# Reading a minibinder's interface with MjaVIP

The starting design is an 83-residue minibinder that lays two helices against a mostly helical surface of its target, the putative type II restriction enzyme MjaVIP from Methanocaldococcus jannaschii.

Target: MLHFGGFIMEINHISKILEKEREEYIRNKVEEYLKQGFSKDDAVNKANQSWRTYIGHRIQDVIYNLLKKFLKDSGLKVTTDKALNNRNLPEELDKVKRLIAINYGEYLFLPDADVIVYKVENNDIKIIAIISVKNSFRERRFETTYWKLKLKESPVTSHIKVFLATPDKDNEISYKCPNGKPKKMRIILEYELDGIYFLKEDFEETEKAKHFGKIVEDIIEISKKL

Starting design: SDLEKRAEMLIEFAEYLIRLAEELLEEGRPKFAIEWLKMAVRFLQEALEEARKNNLDELAERIEKLIERAKELIERAEKIKES

Structure prediction before any mutation:
């Protein structure tokens, strides 16, 4: 039996590491856009947009590499929606892509899943979980819940667990309101999703809202029931 | 053993973090590389403690060499940060 809680707790601080990069990243990008001829205001807006894309991809990459390495011994495989969008997919990944696709009549769409966990048994593929990675909730706050609801509509995808991983940099879902009630966004996300995993130390913990370091054990446990 | 498998997972992730830091150094971002290297060292130190408690001498020596390498990269990154 493998126990990862203490060793993986270090990853809960990933948000702090990335935030230390922010000021220098934006400064460098503003300079780059100014050299390209953009106005100061446009350069600043573009630099901030660039940062949001960069930090999202960085968090996703770290989560992917962590899960890939720590789930390997449990017979679990990990891929990304980015990898599934490549041309000329290996047969195994093509099957993964087809198994998570959402049917819209004549069209099949991939859910906006950043990281996908699956297993292979007797040449069959079973999707265990998808993890959506969000740094903040400024736009498309409930995109992850939409995909959970769509996955629930089909018997072939209804078993797939949908998790949210977030540093919640702006504390949009971490704490209760001053009146002691949870924030509306937190209530909806926690109700609809199978779990919320925080990439930071301080937040309101619940049965579904945990430190990110718990995600490996949770995924392994779920996979045994499937 | 399960302990060796657990230590190997920690080592592999630490090696990923070291590679990420090397990328950042090539991009001229030593300040950020240092932070990822510090995280890698923490993972390796936890793996080392486990290896020593279980008398896995060859594994412990391997981990010690990785820690030394990561610390050397931190020192190089500190010099680049200052120039």
């Amino acid at each position: 039996m493998l126990h990862f809680g203490g060793f993986i707790m270090e990853i809960n601080h990933i948000s702090k590491i990335l935030e230390k990069e922010r000021e220098e990243y934006i400064r460098n990008k503003v300079e780059e856009y100014l050299k390209q001829g953009f106005s100061k205001d446009d350069a600043v807006n573009k630099a901030n947009q660039s940062w949001r894309t960069y930090i999202g991809h960085r968090i996703q990459d770290v989560i992917y590499n962590l899960l890939k390495k720590f789930l390997k011994d449990s017979g679990l495989k990990v891929t990304t929606d980015k990898a599934l969008n490549n041309r000329n997919l290996p047969e195994e990944l093509d099957k993964v892509k087809r198994l998570i696709a959402i049917n819209y009549g004549e069209y099949l769409f991939l859910p906006d899943a950043d990281v996908i966990v699956y297993k292979v048994e007797n040449n069959d593929i079973k999707i265990i979980a998808i993890i959506s990675v969000k740094n903040s909730f400024r736009e498309r706050r409930f995109e992850t819940t939409y995909w959970k609801l769509k996955l629930k509509e089909s018997p072939v995808t209804s078993h797939i667990k949908v998790f949210l991983a977030t540093p919640d940099k702006d504390n949009e879902i971490s704490y209760k309101c001053p009146n002691g009630k949870p924030k509306k966004m937190r209530i909806i996300l926690e109700y609809e999703l199978d779990g919320i995993y925080f990439l930071k130390e301080d937040f309101e913990e619940t049965e579904k809202a945990k430190h990110f370091g718990k995600i490996v054990e949770d995924i392994i446990e779920i996979s045994k029931k499937l | 053993s399960d302990l060796e498998k657990r230590a190997e997972m920690l080592i592999e992730f630490a090696e990923y973090l070291i590679r990420l830091a090397e990328e950042l150094l090539e991009e001229g971002r030593p300040k950020f590389a240092i932070e990822w290297l510090k995280m890698a060292v923490r993972f390796l130190q936890e793996a080392l403690e486990e290896a020593r408690k279980n008398n896995l001498d060859e594994l412990a020596e391997r981990i010690e060499k990785l820690i030394e390498r990561a610390k050397e990269l931190i020192e190089r990154a500190e010099k680049i940060k200052e120039s």

Binder helix 1 gathers Met9, Leu10 and Phe13 around target Phe70. Helix 2 sets Trp36, Met39 and Phe43 along a nonpolar strip running from target Phe7 to Leu18, with salt bridges alongside. All structures and effects on binding are computed estimates, untested by experiment.

Every mutation is made in the binder, starting from the best design so far, called the parent sequence.

## Helix 2 and its charged residues

Problem: Glu27 becomes Tyr, while Glu46 and Glu50 become Leu. Only Glu46 has a steady partner, target Phe7. What does this do to affinity?

Solution: It lowers predicted affinity sharply. The mutant cannot be placed reliably on the target, so contacts offer no explanation.

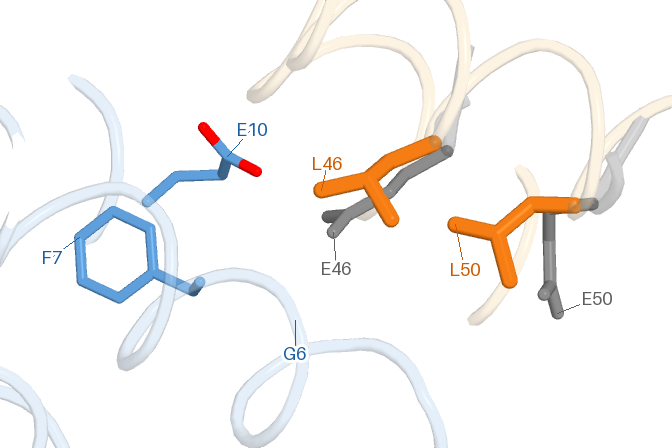
Glu46 to Leu and Glu50 to Leu with target Gly6, Phe7 and Glu10, showing old side chains gray, new ones orange and target residues blue. The close-ups each come from a single predicted structure, whose polar contacts are dashed; only those that persist from model to model count as bonds in the text.

Problem: Arg6 becomes Val, Glu35 becomes Tyr and Arg42 becomes Phe. Arg6 touches target His3 and Phe4; the others form salt bridges with target Lys20 and Glu10, respectively. Is binding raised, lowered or preserved?

Solution: Predicted binding is greatly lowered, with no dependable binding mode. Losing two salt bridges is a plausible cause, though no single mutation can be blamed.

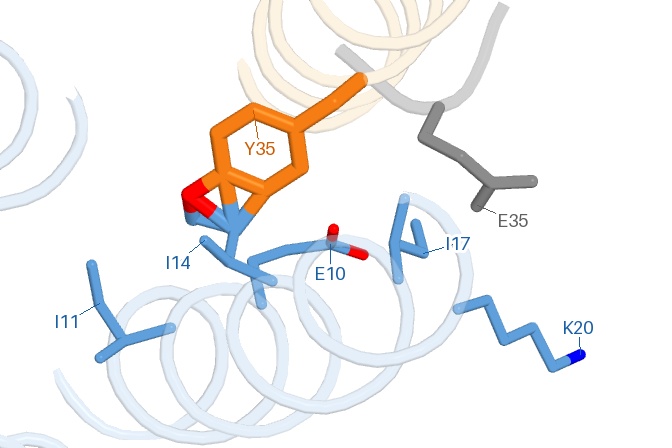
Glu35 to Tyr, with target Ile17 and Lys20.

Problem: Arg42, paired with target Glu10, becomes Lys. Glu46, on target Phe7, and Glu50, without a steady partner, both become Leu. How should this mutant rank against the parent sequence?

Solution: Above it in predicted binding, so it becomes the parent sequence. Lys42 keeps the salt bridge, and Leu50 has no lasting contact. Leu46 rests on target Phe7, whose ring probably prefers a nonpolar neighbor to a carboxylate.

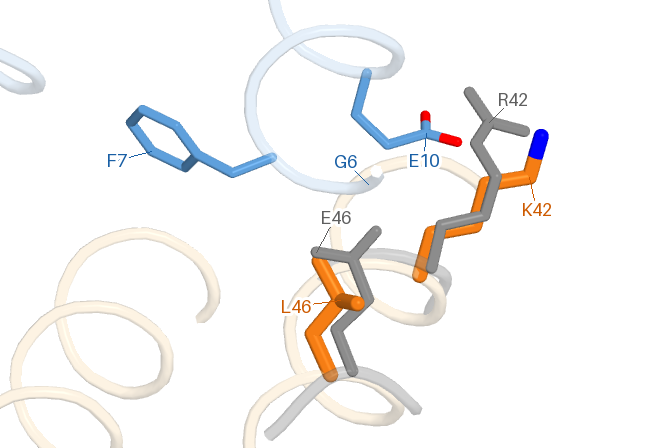
Glu46 to Leu and Arg42 to Lys, with target Phe7 and Glu10.

Problem: Binder Lys42 pairs with target Glu10. Would ordering Lys42 to Arg give a better binder?

Solution: No, an equivalent one is predicted, and Lys stays. Either cation makes the bridge. This assigns the previous gain to the two leucines together, and the first mutant's loss to Tyr27, its only difference from this one.

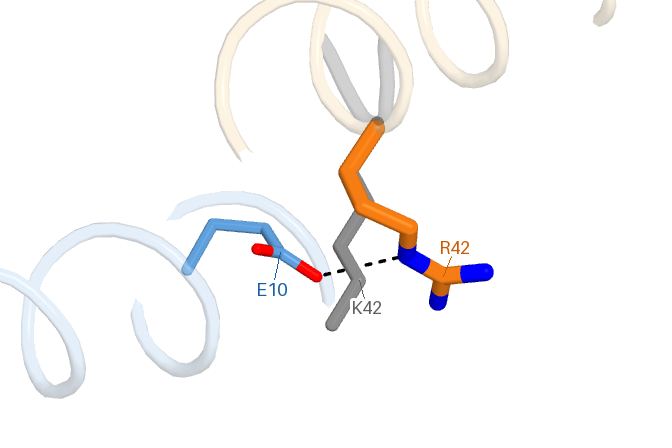
Lys42 to Arg, with target Glu10.

## The patches around target Phe70 and Ile17

Problem: A mutant combines Met9 to Gln, Glu27 to Leu, Lys42 to Arg and Leu46 to Met. On the target, Met9 touches Leu2, Phe70 and Asp73, Glu27 grazes Tyr54, Lys42 pairs with Glu10, and Leu46 meets Phe7. What happens to affinity?

Solution: Predicted affinity falls steeply, and no trustworthy complex emerges. Arg42 is harmless alone, so suspicion falls on the other three mutations.

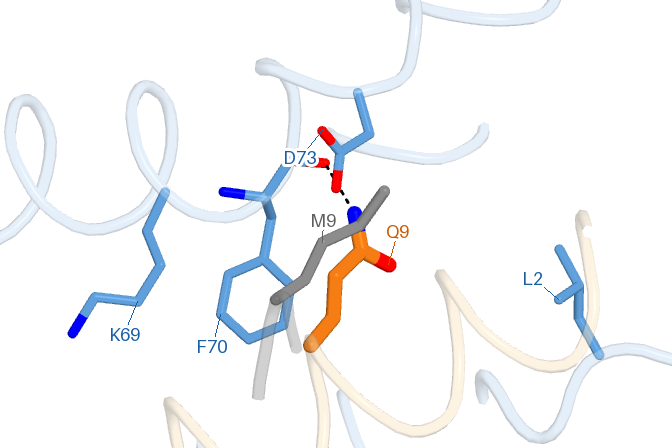
Met9 to Gln, with target Leu2, Phe70 and Asp73.

Problem: Binder Met39 lies against target Ile17, and Lys42 against target Glu10. Does Met39 to Leu with Lys42 to Arg raise, lower or preserve binding?

Solution: It raises predicted binding, and both mutations carry forward. Leu39 touches target Glu10, His13 and Ile17, while Arg42 keeps its bridge. Since Arg42 alone changes little, Leu39 likely supplies the gain, perhaps because its branched, less flexible side chain fits more snugly.

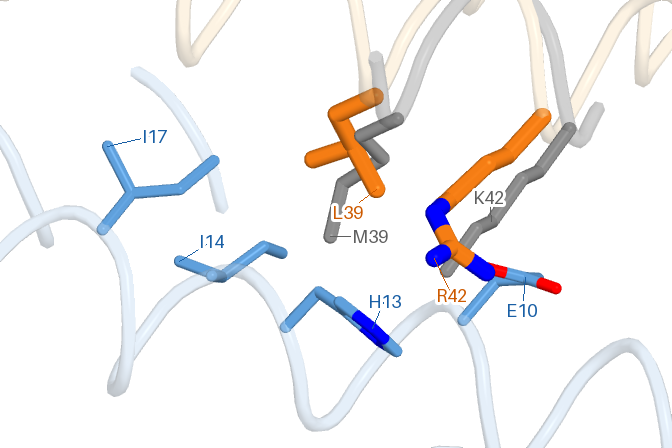
Met39 to Leu and Lys42 to Arg, with target Glu10, His13 and Ile17.

Problem: Met9, on target Phe70 and Asp73, becomes Ile. Leu39, on target Glu10, His13 and Ile17, becomes Met. Where should this rank against the parent sequence?

Solution: Far below it in predicted binding. Ile9 keeps only target Phe70, and Met39 trades target Glu10 for Ile14. Binder Lys31 also loses a salt bridge to target Glu24. Giving up Leu39 probably hurts, and Ile9's shorter reach may add to the cost.

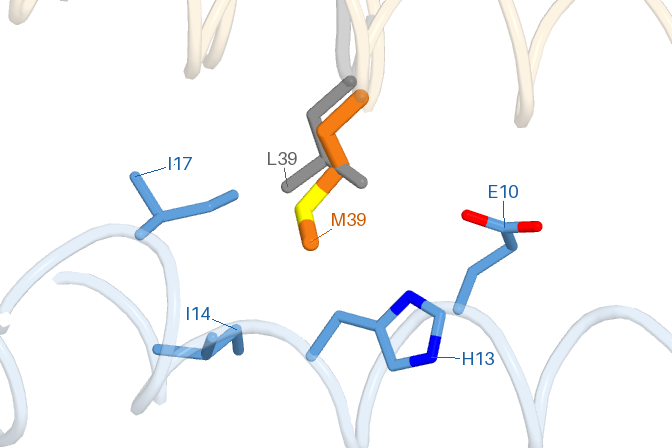
Leu39 to Met, with target Glu10, His13, Ile14 and Ile17.

Problem: Leu10, touching target Phe7 and Phe70, becomes Phe, and Leu39, beside target Ile17, again becomes Met. Would ordering this give a better binder?

Solution: No, a worse one is predicted. Phe10 gains no partners for its added bulk, and Met39 touches only target Ile14 and Ile17. This fits a preference for Leu39, leaving Phe10's own effect uncertain.

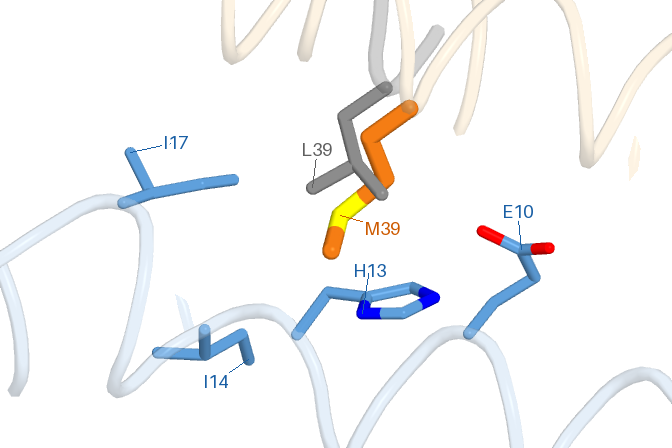
Leu39 to Met, alongside target Glu10, His13, Ile14 and Ile17.

Problem: Met9 becomes Gln, Ala14 becomes Ser and Leu46 becomes Met. In the parent sequence, Met9 touches target Phe70 and Asp73, Ala14 has no steady partner, and Leu46 now lies on target Gly6. What does this do to affinity?

Solution: It raises predicted affinity slightly, and all three mutations join the parent sequence. Gln9 still rests on target Phe70 and hydrogen-bonds to its backbone and to target Asp73. Met46 spans target Gly6, Phe7 and Glu10, while Ser14 makes no steady contact. Either the hydrogen bonds or the broader packing could help. Tolerance of Gln9 and Met46 here also points to Leu27 in the earlier four-mutation loss, although the backgrounds differ.

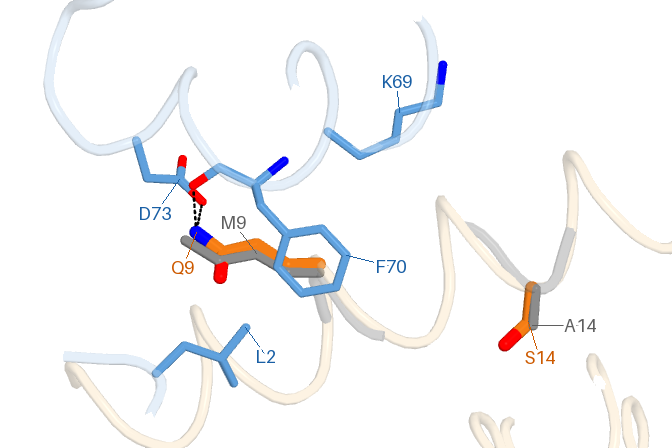
Met9 to Gln and Ala14 to Ser, with target Phe70 and Asp73.

## Target Asp73 and the polar rim

Problem: Gln9, hydrogen-bonded to target Phe70 and Asp73, becomes Lys, and the unengaged Ser14 becomes Ala. Is binding raised, lowered or preserved?

Solution: Predicted binding is lowered. Lys9 forms a salt bridge with target Asp73 but lacks glutamine's backbone hydrogen bond. The charge pair may be a poor exchange, though this mutant alone cannot exclude an effect of Ala14.

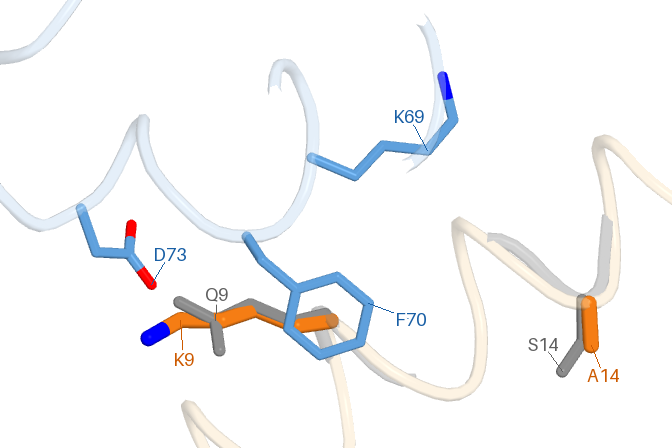
Gln9 to Lys and Ser14 to Ala, with target Phe70 and Asp73.

Problem: Binder Lys5 leans on target Asp73. How should Lys5 to Arg with Ser14 to Ala rank against the parent sequence?

Solution: Level in predicted binding, so neither is kept. Arg5 preserves both charge and contact. Ala14 appears tolerated, making Lys9 the likelier cause of the preceding loss.

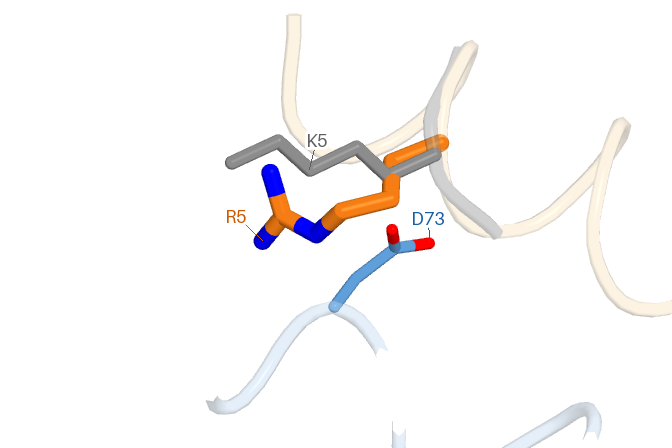
Lys5 to Arg, with target Asp73.

Problem: At the same contact with target Asp73, would ordering Lys5 to His with Ser14 to Ala give a better binder?

Solution: No, an equivalent one is expected, and the parent sequence stands. His5 gains a hydrogen bond to target Asp73 as binder Gln9 loses its own, so the changes may cancel.

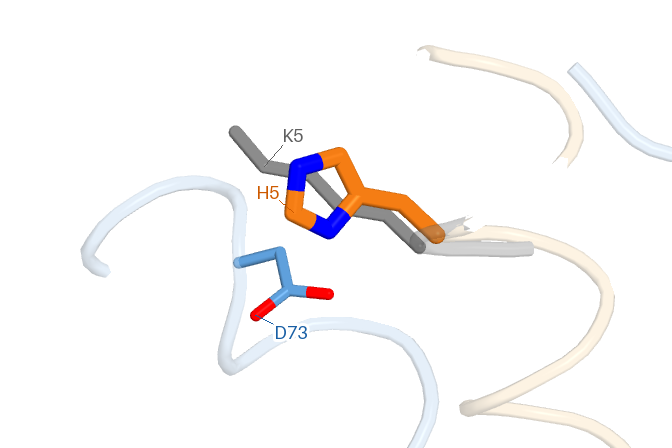
Lys5 to His, with target Asp73.

Problem: Binder Glu12 touches target Lys69 and forms a salt bridge with target Lys72. What does Glu12 to Asp with Ser14 to Ala do to affinity?

Solution: Nothing meaningful; predicted affinity holds steady, and neither is adopted. Asp12 keeps both interactions, suggesting that the shorter acid reaches far enough.

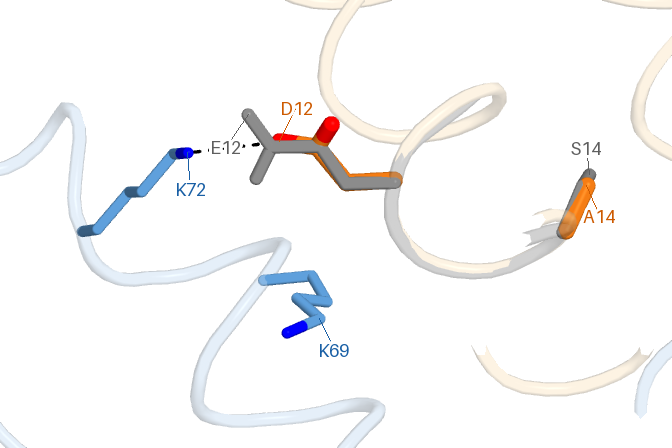
Glu12 to Asp and Ser14 to Ala, with target Lys69 and Lys72.

Problem: Ser14 becomes Ala, Glu27 becomes Asp and Lys31 becomes Arg. The first two lack steady partners, and Lys31 only brushes target Glu24. Is binding raised, lowered or preserved?

Solution: Predicted binding is preserved, and the parent sequence remains. Ala14 and Asp27 stay unengaged. Arg31 approaches the like charge of target Arg27 with no evident net cost, perhaps because water screens the repulsion.

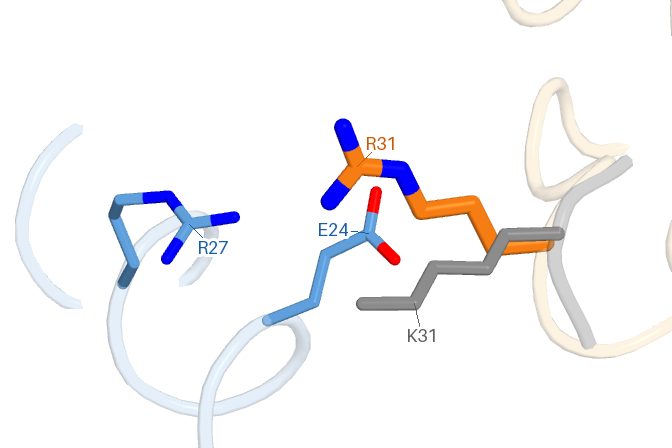
Lys31 to Arg, with target Glu24 and Arg27.

## The whole interface

The best design carries Met9 to Gln, Ala14 to Ser, Met39 to Leu, Glu46 to Met and Glu50 to Leu. It has a confidently modeled interface and is predicted to bind far better than the starting design.

Final design: SDLEKRAEQLIEFSEYLIRLAEELLEEGRPKFAIEWLKLAVRFLQMALELARKNNLDELAERIEKLIERAKELIERAEKIKES

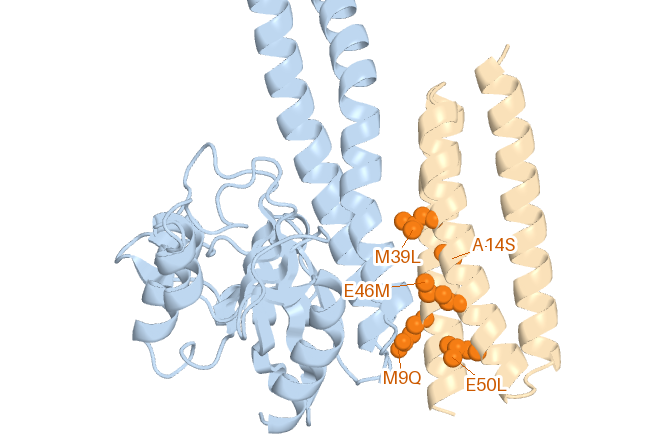
The final complex, with the target pale blue, the binder pale orange and side chains that differ from the start as orange spheres.

The predictions favor nonpolar packing along binder helix 2: Leu over Met at 39, against target Ile17, and Leu or Met at 46, near target Gly6 and Phe7. Leu50 accompanies that gain but is never tested alone. Binder Phe13, Tyr16, Phe32, Trp36 and Phe43 provide aromatic packing, though no mutant probes them.

At binder position 9, the predictions lean toward Gln, which both packs and hydrogen-bonds at target Phe70. They also support keeping complementary charges: Arg or Lys at 42 for target Glu10, Glu or Asp at 12 for target Lys72, and possibly Glu35 for target Lys20. Position 5 accepts Lys, Arg or His, and position 14 appears to accept Ser or Ala.

The predictions disfavor Tyr and probably Leu at binder position 27, for reasons the contacts do not reveal, while Asp is tolerated. They also argue against replacing Arg6, Glu35 and Arg42 together with hydrophobic residues. Lys9 is probably unfavorable, and Ile9 and Phe10 warrant caution, since each appears only alongside Met39 in a mutant predicted to bind more weakly.